# An antibody Fv against an acid-faced helix and a flexible N-terminus

The most distinctive residue of this site is the target's very first one, a methionine at the free end of the chain, which lies within reach of both antibody chains. The target is an HTH deoR-type domain-containing protein from *Treponema*; domains of this family are typically DNA-binding parts of transcription regulators. Beside the methionine lie two lysines, and beyond them a helix carrying glutamates and a tyrosine.

No design described here has been made or assayed: the structures and the binding outcomes alike are computed.

Target: MKKLNAQERVFEIIELLYAHQVSGLNNKELATLLKTTEANVCRDMAVFERYGYVARNSQYRWRLSPKFGGIAGHIMRAFQQAKLEIAREEAEYASAMQ

Starting design, an antibody Fv (VH, then VL): VH: EVQLVESGGNLVQPGGSLRLSCEVSGFPLGQAAMSWVRQAPGQGLEWLSIIKPFGRTYYAESVKDRFTISRPDSKNTLYLQMNSLRAEDTGTYFCARVDLLLRYAMAVWGQGTTVTVSS VL: DIQMTQSPSSLSASVGDRVTITCQASQDIDDDLNWYQQKPGKAPKLLIYGATNLHTGVSSKFSGSGSGTHFTLTISSLQPEDIATYYCQQNDDYPWSFGGGTKVEIK

Structure prediction before any mutation:
């Protein structure tokens, strides 16, 4: 893997944590895998944590936050509601066609 | 124990389509990085494609827009959909598990399945 | 795209010989180079990852070195079971690519 800038590291960290969601990864492991310093990882993870996208497990290792599940759930509910509204609108036109 | 078993290799005419399967066991496929590699008869290895843990894909230029790597969530099977097949696509096709902790090396390989494209 | 040039394309050596295979990249790939062994009729097997790291379960007779554009695989004492074709592979940037292979035989 070629060296990543700070923005690119964000996306690769998501990939790595997803692949290791059960065990988690610590800062040293992330730094090795990203070919960067622990200082950079520390700064990256501080931002992830501040915005609520990562959490520590019981072994004090990083994993993706349940927030990812919440976002997906809200998106799916939004689509389901739109589908119901479209169906109601179509029924109004069908009723008027009588 | 980790195992990969390819299947679906067959004789097909140029312009035809074929879907290869790679059935996995011993690890959860849905979060794995997986790759396809082929080898023409008597030739070297050619990397074809990867699917990364979060689903992003990359392809070799020789197969881009013709081949599609996928792993549907409800199955324990990796696929390679091959369309617009050409004679130069003839070879043995291997699936491999890419290990992120081994710096994305292809650490586990299947036995291969043979595809022949001829008139 | 990154081209990998492997040499020699084939070699023949005696049992016990030290064998060196080289691989050259068309651009700097840091240490993002892997080595594979393929025996006739078999799938490839990972030997070395990240230019120098021996994969678990692989004999310590194999060693890798290099970074940047020039890499070597060394077999410290060639044995009959090492008859195979050896491939280098870069995974620095997509698309990934293999070298042309080195076929190793016993005299």
């Amino acid at each position: 893997m070629k060296k990543l800038n700070a923005q690119e590291r964000v996306f690769e960290i998501i990939e790595l944590l997803y692949a290791h969601q059960v065990s988690g990864l610590n800062n040293k492991e992330l730094a090795t895998l990203l070919k960067t310093t622990e200082a950079n990882v520390c700064r990256d993870m501080a931002v992830f944590e501040r915005y609520g996208y990562v959490a520590r497990n019981s072994q004090y290792r990083w994993r993706l936050s349940p927030k990812f599940g919440g976002i997906a759930g809200h998106i799916m509910r939004a689509f389901q509601q739109a589908k119901l509204e479209i169906a109601r609108e179509e029924a109004e036109y069908a009723s008027a066609m009588q | 124990e980790v195992q990969l078993v390819e299947s679906g290799g067959n004789l097909v005419q140029p312009g035809g389509s074929l879907r290869l399967s790679c059935e996995v066991s011993g690890f959860p496929l849905g979060q794995a990085a997986m790759s396809w590699v082929r080898q023409a008869p008597g030739q070297g290895l050619e990397w074809l494609s990867i699917i990364k843990p979060f689903g992003r894909t990359y392809y070799a230029e020789s197969v881009k827009d013709r081949f599609t790597i996928s792993r549907p969530d409800s199955k324990n099977t990796l696929y390679l959909q091959m369309n617009s097949l050409r004679a130069e696509d003839t070879g043995t096709y291997f699936c491999a598990r890419v290990d992120l902790l081994l710096r994305y090396a292809m650490a586990v390989w299947g036995q291969g399945t043979t595809v022949t494209v001829s008139s | 795209d990154i081209q990998m040039t492997q040499s020699p394309s084939s070699l023949s050596a005696s049992v016990g010989d030290r064998v060196t295979i080289t691989c050259q990249a068309s651009q700097d790939i840091d240490d993002d180079l892997n080595w594979y062994q393929q025996k006739p009729g078999k799938a490839p097997k990972l030997l070395i990852y990240g230019a120098t790291n021996l994969h678990t379960g692989v004999s310590s007779k194999f060693s890798g070195s290099g970074s940047g554009t020039h890499f070597t695989l060394t077999i410290s004492s060639l044995q009959p079971e090492d008859i195979a074709t050896y491939y280098c592979q870069q995974n620095d940037d997509y698309p990934w690519s293999f070298g042309g292979g080195t076929k190793v035989e016993i005299k």

HC and LC mark the heavy and light chains, and residues are numbered sequentially along each chain. In the starting model, HC Lys52 forms a salt bridge with target Glu12, and HC Gln31, Pro53 and Phe54 cover target Tyr18. HC Leu100 and Leu101 sit over target Leu16, His20 and Leu33. On the light chain, Asp30, Asp31 and Asp32 face target Lys35, while Asp92 and Asp93 hold target Lys2. This design is the first baseline.

## LC Asp92Gly with LC Asp93Glu

Both mutations fall in CDR-L3. In the baseline, Asp92 rests against target Lys2 and shares a backbone-to-backbone hydrogen bond with it; Asp93 forms a salt bridge with the same lysine.

Set against the baseline, this variant is predicted to be a weaker binder of the target, so the baseline stands. The model does not place either new residue reliably. Glycine has no side chain to cover the lysine, which may contribute, but the contacts cannot confirm it.

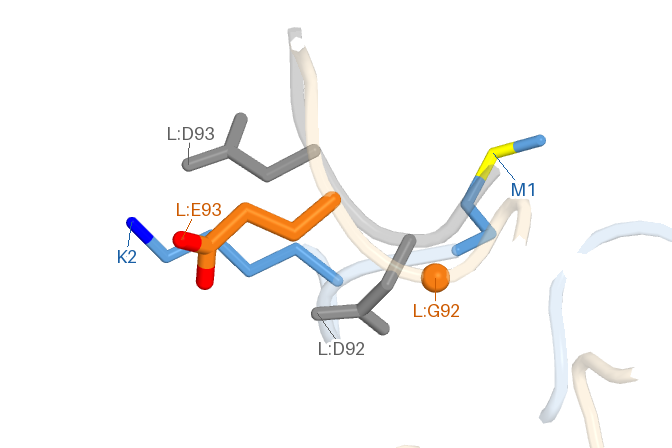
Close-up of LC Asp92Gly and Asp93Glu, with the old side chains in gray, the new ones in orange, and target Met1 and Lys2 in blue. In every panel, a dashed line is a polar contact in that particular model; the text counts only contacts that most of the models share.

## HC Phe54Tyr with LC Asp32Glu

HC Phe54, in CDR-H2, lies against target Tyr18 while its backbone hydrogen-bonds to target Glu15. LC Asp32, in CDR-L1, touches target Met1, hydrogen-bonds to its backbone, and forms a salt bridge with target Lys35.

Against the target, this variant is predicted to perform worse than the baseline, which is kept. Neither new side chain has a dependable modelled position. Both substitutions are conservative, one adding a hydroxyl and the other lengthening an acid, and no contact explains the loss.

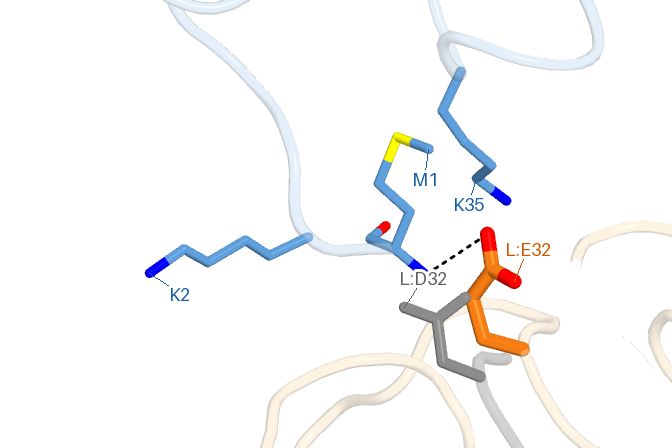
Close-up of LC Asp32Glu with target Met1, Lys2 and Lys35.

## HC Lys52Arg with LC Asp32Ser

HC Lys52 forms a salt bridge with target Glu12 and lies along Glu15. LC Asp32 has the Met1 and Lys35 contacts just described.

Introduced into the baseline, the pair is predicted to produce no net change in binding, and it is not carried forward. Arg52 now forms salt bridges with both Glu12 and Glu15. Ser32 keeps the hydrogen bond to the Met1 backbone and adds one to Lys35, but gives up the charge pairing. A gain on one side may offset a loss on the other; the pair cannot show this.

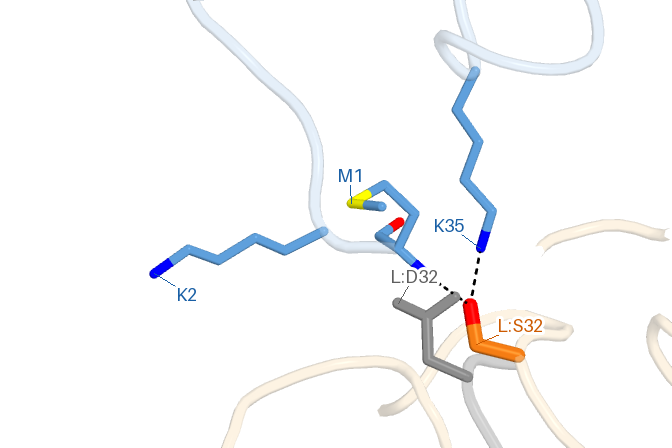
Close-up of LC Asp32Ser with target Met1, Lys2 and Lys35.

## HC Gly30Asn with HC Gln31Met

Both sites are in CDR-H1. Gly30 only grazes target Tyr18, and Gln31 lies against it.

When the two mutations are introduced, predicted binding is left essentially unchanged, and the baseline stays. Asn30 hydrogen-bonds to Tyr18 through its backbone, and Met31 reaches both Tyr18 and Gln21. Elsewhere, HC Arg56 gains a salt bridge with Glu12, while LC Asp32 and Asp92 lose their packing against Met1 and Lys2. Those losses may cancel the gains.

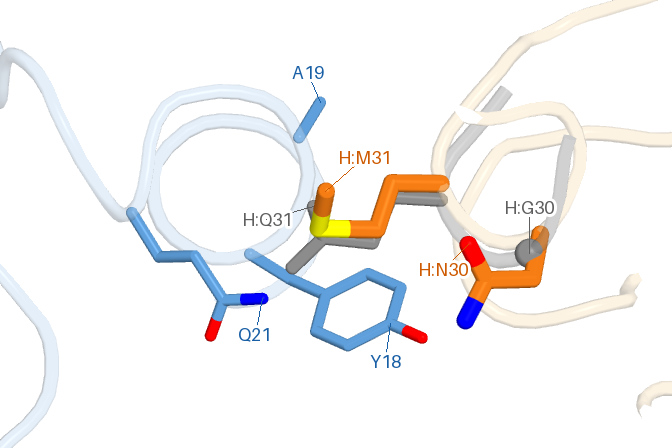
Close-up of HC Gln31Met and Gly30Asn with target Tyr18, Ala19 and Gln21.

## HC Leu100Phe with HC Arg103Ser

These are CDR-H3 mutations. Leu100 covers target Leu16; Arg103 sits near target Lys35, positive charge facing positive charge.

This variant is predicted to keep the affinity of the baseline, which remains in place. Phe100 spreads over Leu16, Ala19 and His20, and Ser103 makes no lasting contact. HC Lys52 gains a salt bridge with Glu15, but HC Phe54 loses its backbone hydrogen bond there and LC Asp30 loses its salt bridge with Lys35. The larger ring's extra contact seems to be offset elsewhere.

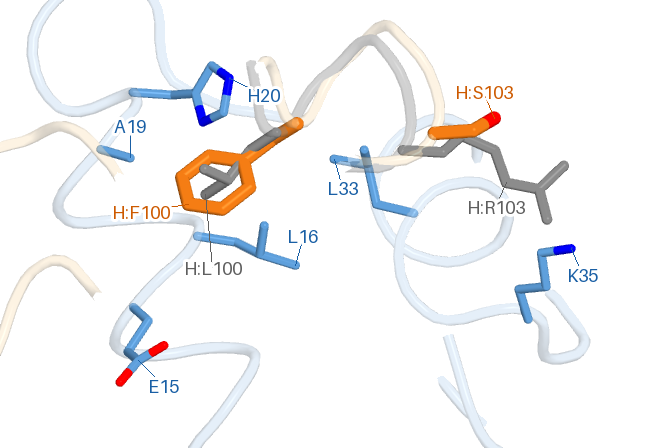
Close-up of HC Leu100Phe and Arg103Ser with target Glu15, Leu16, Ala19, His20, Leu33 and Lys35.

## HC Gln31Leu with HC Leu100Tyr

Gln31 covers target Tyr18, and Leu100 covers target Leu16.

Set against the baseline, this variant is predicted to be an equivalent binder, and the baseline is unchanged. Leu31 touches Tyr18 and Gln21; Tyr100 covers Leu16, Ala19 and His20. HC Arg56 gains salt bridges with Glu12 and Glu15, and HC Lys52 gains one with Glu15. Against that, Phe54's backbone hydrogen bond, Pro53's contact with Ala19 and LC Asp92's packing on Lys2 disappear. Again, wider contact at position 100 brings no predicted net benefit.

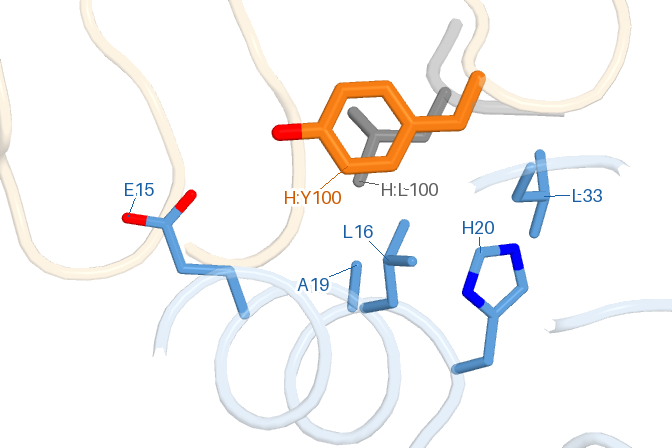
Close-up of HC Leu100Tyr with target Glu15, Leu16, Ala19, His20 and Leu33.

## HC Phe54Leu with LC Asp92Trp

Phe54 lies on target Tyr18 and hydrogen-bonds to Glu15 through its backbone. LC Asp92 rests against target Lys2, with its backbone hydrogen bond.

Against the target, this variant is predicted to perform better than the baseline. Both mutations are carried forward as the new baseline. Leu54 keeps its old contacts and adds Ile14; Trp92 keeps the backbone bond and covers both Met1 and Lys2. The gain comes despite losing HC Leu101's contact with Leu33 and LC Asn91's backbone bond to Met1. A likely reason is greater nonpolar coverage, though the pair does not divide the credit.

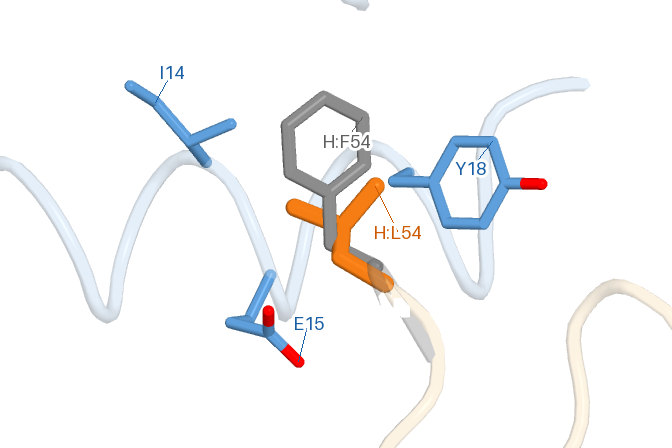
Close-up of HC Phe54Leu with target Ile14, Glu15 and Tyr18.

## HC Leu100Phe with LC Asp32Asn

Leu100 covers target Leu16. LC Asp32 hydrogen-bonds to the Met1 backbone and forms a salt bridge with Lys35.

Introduced into the new baseline, the pair is predicted to produce a loss in binding and is dropped. Phe100 again reaches Leu16, Ala19 and His20. Asn32 keeps the Met1 hydrogen bond but, being neutral, loses the salt bridge. HC Lys52 and Leu101 also lose contacts, with Glu15 and His20. Missing charge cannot be the whole story, since neutral Ser32 held level in its own pairing.

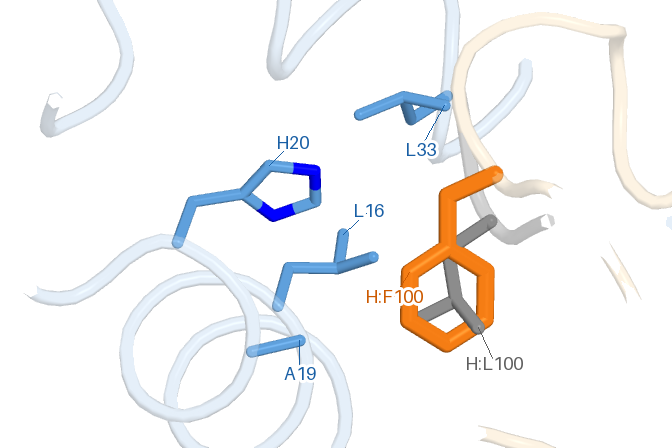
Close-up of HC Leu100Phe with target Leu16, Ala19, His20 and Leu33.

## HC Gly30Tyr with HC Gln31Leu

In the current baseline, Gly30 hydrogen-bonds to target Tyr18 through its backbone, and Gln31 lies against the same tyrosine.

When these mutations are introduced, predicted binding to the target is improved, and both join the baseline. Tyr30 keeps the backbone bond, with no side-chain contact standing out. Leu31 covers Tyr18 and Gln21, and HC Lys52 gains a salt bridge with Glu15. Nonpolar leucine may suit the tyrosine ring better than glutamine, but Tyr30's share is unresolved.

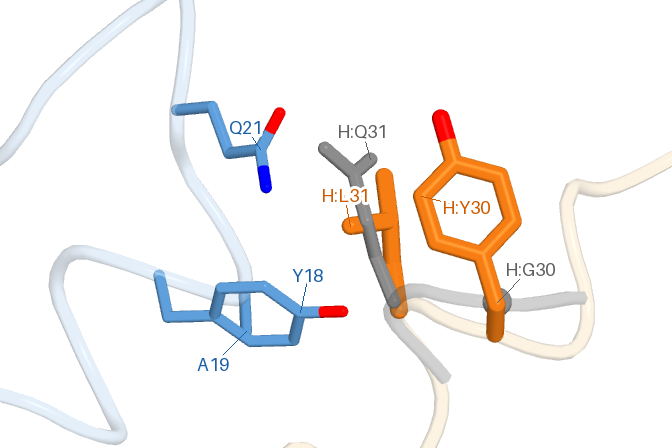
Close-up of HC Gln31Leu and Gly30Tyr with target Tyr18, Ala19 and Gln21.

## HC Tyr30Gly with LC Trp92Asp

This variant restores the starting residues at two positions. Tyr30 offers a backbone hydrogen bond to target Tyr18; Trp92 covers target Met1 and Lys2.

The variant is predicted to lose affinity for the target, and the baseline keeps both Tyr30 and Trp92. Gly30 retains the backbone bond. Asp92 retains its bond and contact with Lys2 but no longer covers Met1, and HC Leu100 loses His20. The smaller side chain at LC 92 is a plausible cause, not an isolated one.

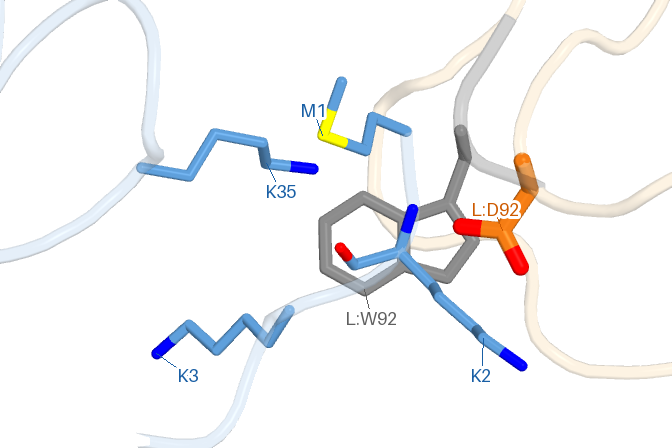
Close-up of LC Trp92Asp with target Met1, Lys2, Lys3 and Lys35.

## HC Leu31Ile with HC Arg103Gly

Leu31 covers target Tyr18 and Gln21; Arg103 still sits near the like-charged Lys35.

Set against the baseline, this variant is predicted to be an equivalent binder, so nothing changes. Ile31 trades Gln21 for Ala19 while staying on Tyr18, and Gly103 makes no lasting contact. Similar size and greasiness probably let isoleucine stand in for leucine.

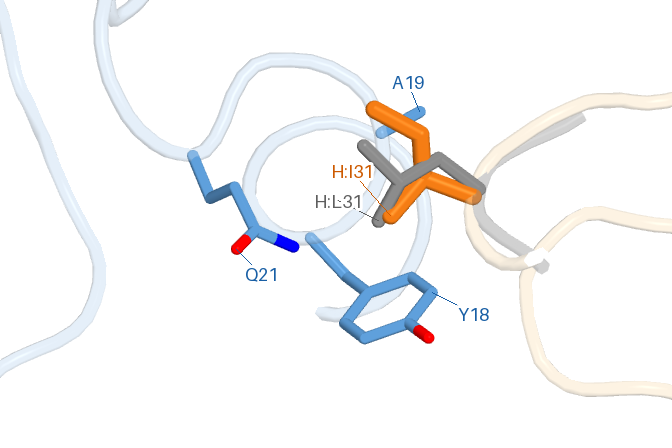
Close-up of HC Leu31Ile with target Tyr18, Ala19 and Gln21.

## HC Arg56Leu with HC Arg103Lys

Arg56, in CDR-H2, has no lasting target contact in this baseline. Arg103 faces Lys35.

Against the target, this variant is predicted to perform on par with the baseline, which is retained. Leu56 finds no partner, and Lys103 keeps the same unfavorable charge pairing. LC Trp92 gains contact with Lys35, while HC Lys52 loses its contacts with Glu15. With little changed at either mutated site, a level result is unsurprising.

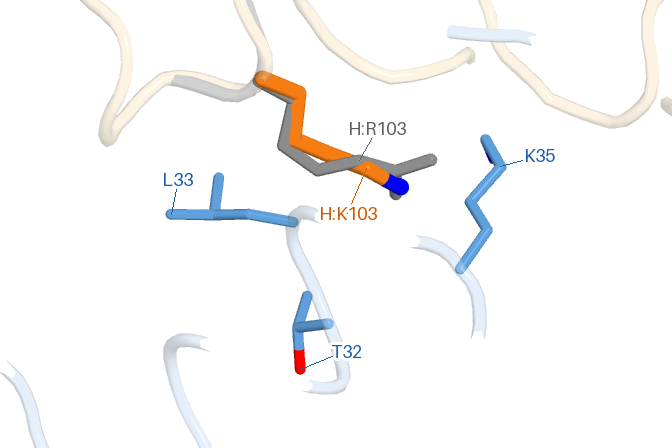
Close-up of HC Arg103Lys with target Thr32, Leu33 and Lys35.

## LC Asp32Gly with LC Asp93Met

Asp32 hydrogen-bonds to the target Met1 backbone and forms a salt bridge with Lys35. Asp93 forms a salt bridge with Lys2 and lies against it.

Introduced into the baseline, the pair is predicted to produce a large loss in binding, and the baseline stands. Gly32 contacts nothing reliably, and Met93 touches Lys2 without pairing with its charge. Losing two acids opposite two lysines is the likely reason, though their shares are unknown.

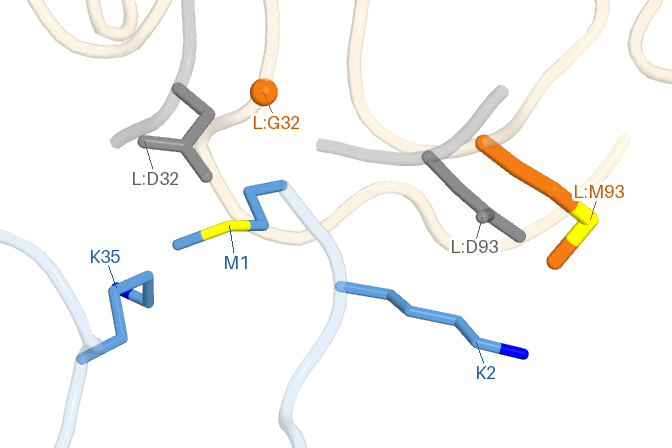
Close-up of LC Asp32Gly and Asp93Met with target Met1, Lys2 and Lys35.

## HC Leu101Thr with LC Asp30Tyr

HC Leu101 lies on target His20, and LC Asp30 forms a salt bridge with Lys35.

When the pair is introduced, predicted binding is weakened, and neither mutation is kept. Thr101 makes only slight contact with Leu33, and Tyr30 on the light chain finds no lasting partner. HC Lys52 and Leu100 also lose contacts with Glu15 and His20. Less nonpolar bulk and one fewer acid both fit the result.

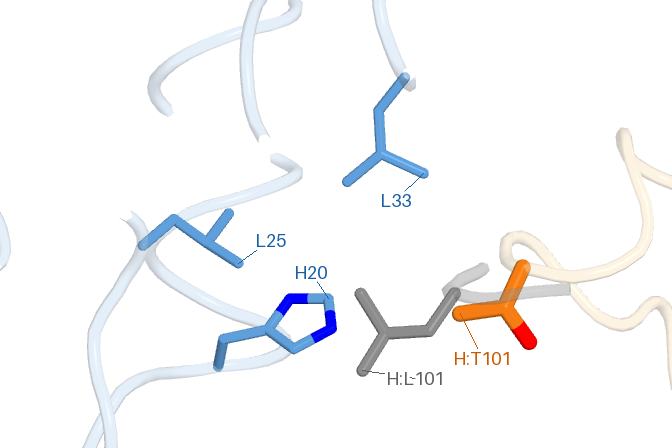
Close-up of HC Leu101Thr with target His20, Leu25 and Leu33.

## HC Lys52Arg with LC Asp32Ser, on the current baseline

This pair returns in a changed setting: Lys52 now forms salt bridges with both target Glu12 and Glu15. LC Asp32 still holds the Met1 backbone and Lys35.

The variant is predicted to keep the affinity of the baseline, which is unchanged. Arg52 preserves both salt bridges. Ser32 keeps only the Met1 hydrogen bond. Arginine appears to be a sound replacement for lysine here, as both carry the positive charge the glutamates call for.

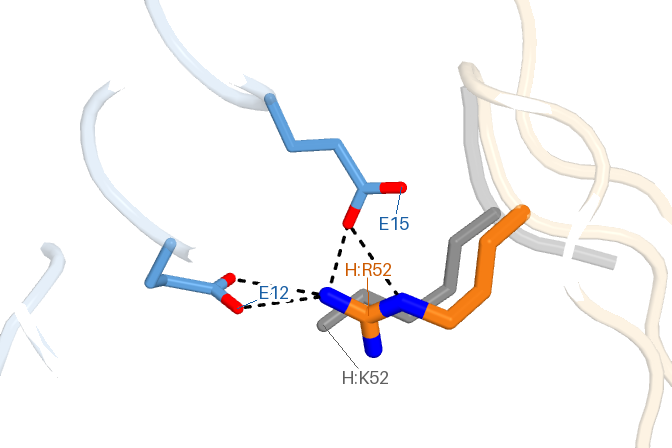
Close-up of HC Lys52Arg with target Glu12 and Glu15.

## HC Leu101Ala with LC Asp93Met

HC Leu101 covers target His20; LC Asp93 pairs with Lys2.

Set against the baseline, this variant is predicted to be a weaker binder and is set aside. Ala101 makes no lasting contact, and Met93 touches Lys2 without a salt bridge. HC Leu100 also loses His20, and HC Lys52 loses its salt bridge with Glu15. Reduced bulk at 101 and lost charge at 93 are both plausible contributors.

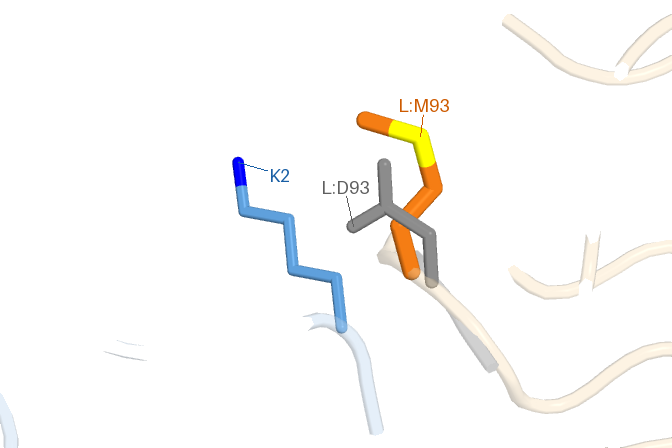
Close-up of LC Asp93Met with target Lys2.

## HC Lys52Arg with HC Arg103Leu

Lys52 bridges target Glu12 and Glu15, while Arg103 remains near Lys35.

Against the target, this variant is predicted to perform better than the baseline, and both mutations are carried forward. Arg52 keeps both salt bridges. Leu103 only skims Thr32 and Leu33, and LC Trp92 gains contact with Lys35. Removing the like charge may help, but Ser103 and Gly103 also did so in variants that stayed level, so it is not a full explanation.

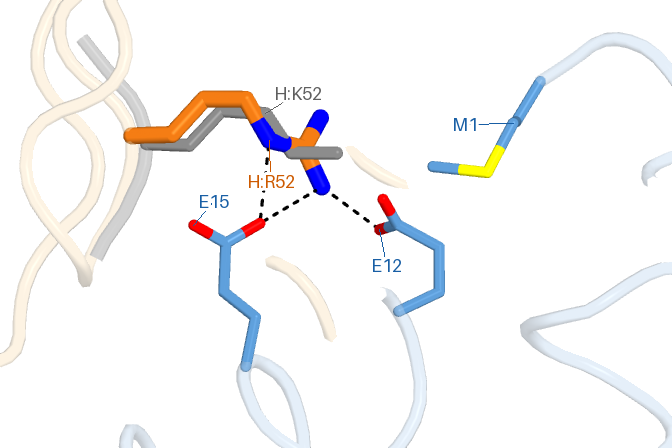
Close-up of HC Lys52Arg with target Met1, Glu12 and Glu15.

## HC Leu101Ser with LC Asp32Tyr

HC Leu101 lies on target His20. LC Asp32 hydrogen-bonds to the Met1 backbone and forms a salt bridge with Lys35.

Introduced into this baseline, the pair is predicted to produce a loss in binding, and the baseline stands. Ser101 scarcely meets Leu33. Tyr32 keeps the Met1 hydrogen bond and covers Met1 and Lys35, but cannot replace the acid's charge. HC Leu100, LC Asp30 and LC Trp92 each lose a contact as well, so the damage may be spread across the interface.

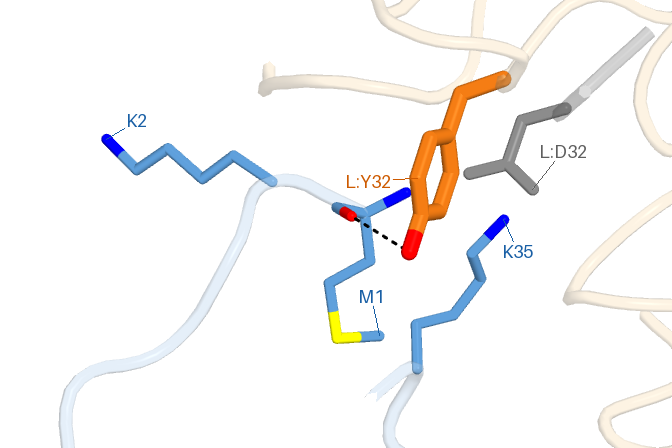
Close-up of LC Asp32Tyr with target Met1, Lys2 and Lys35.

## The final design

The best design overall is the variant that brought in HC Lys52Arg and Arg103Leu. Relative to the start it also carries HC Gly30Tyr, Gln31Leu and Phe54Leu, and LC Asp92Trp. It is predicted to bind far better than the starting design, and its modelled interface is confident.

Final design (VH, then VL): VH: EVQLVESGGNLVQPGGSLRLSCEVSGFPLYLAAMSWVRQAPGQGLEWLSIIRPLGRTYYAESVKDRFTISRPDSKNTLYLQMNSLRAEDTGTYFCARVDLLLLYAMAVWGQGTTVTVSS VL: DIQMTQSPSSLSASVGDRVTITCQASQDIDDDLNWYQQKPGKAPKLLIYGATNLHTGVSSKFSGSGSGTHFTLTISSLQPEDIATYYCQQNWDYPWSFGGGTKVEIK

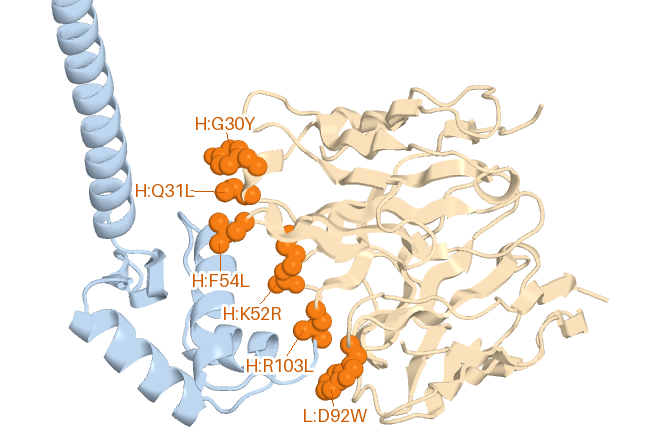
The whole final complex, with the target in pale blue, the binder in pale orange, and the side chains that differ from the start as orange spheres.

## What this target wants from a binder

The predictions favor a binder that matches the target's charges at the edges and covers its nonpolar surface between them. Because every variant paired two mutations, these lessons describe positions in context, not isolated effects.

Facing target Glu12 and Glu15, HC 52 wants a positive side chain; arginine serves at least as well as lysine. Facing Lys2 and Lys35, the light chain wants acids. Asp93 is the choice to keep, since both glutamate and methionine there came in weaker variants. Asp30 is also worth keeping, though only tyrosine was tried. Asp32 is the safer choice: serine held level twice alongside HC Lys52Arg, while glutamate, asparagine, glycine and tyrosine all appeared in losing pairs.

Around Tyr18, the predictions favor nonpolar side chains: leucine at HC 54, and leucine at HC 31, where isoleucine and methionine also appeared in level variants. HC 101 wants leucine over His20; threonine, alanine and serine all accompanied losses. HC 100 is well served by leucine, as larger aromatics gained contacts but no predicted advantage. At LC 92, tryptophan is favored for its broad cover of Met1 and Lys2.

HC 30 and HC 103 are less settled. Tyrosine and leucine there belong to the best design, but their partners may deserve some of the credit. The main things to avoid are trimming HC Leu101 and stripping acids from the light chain, especially two at once.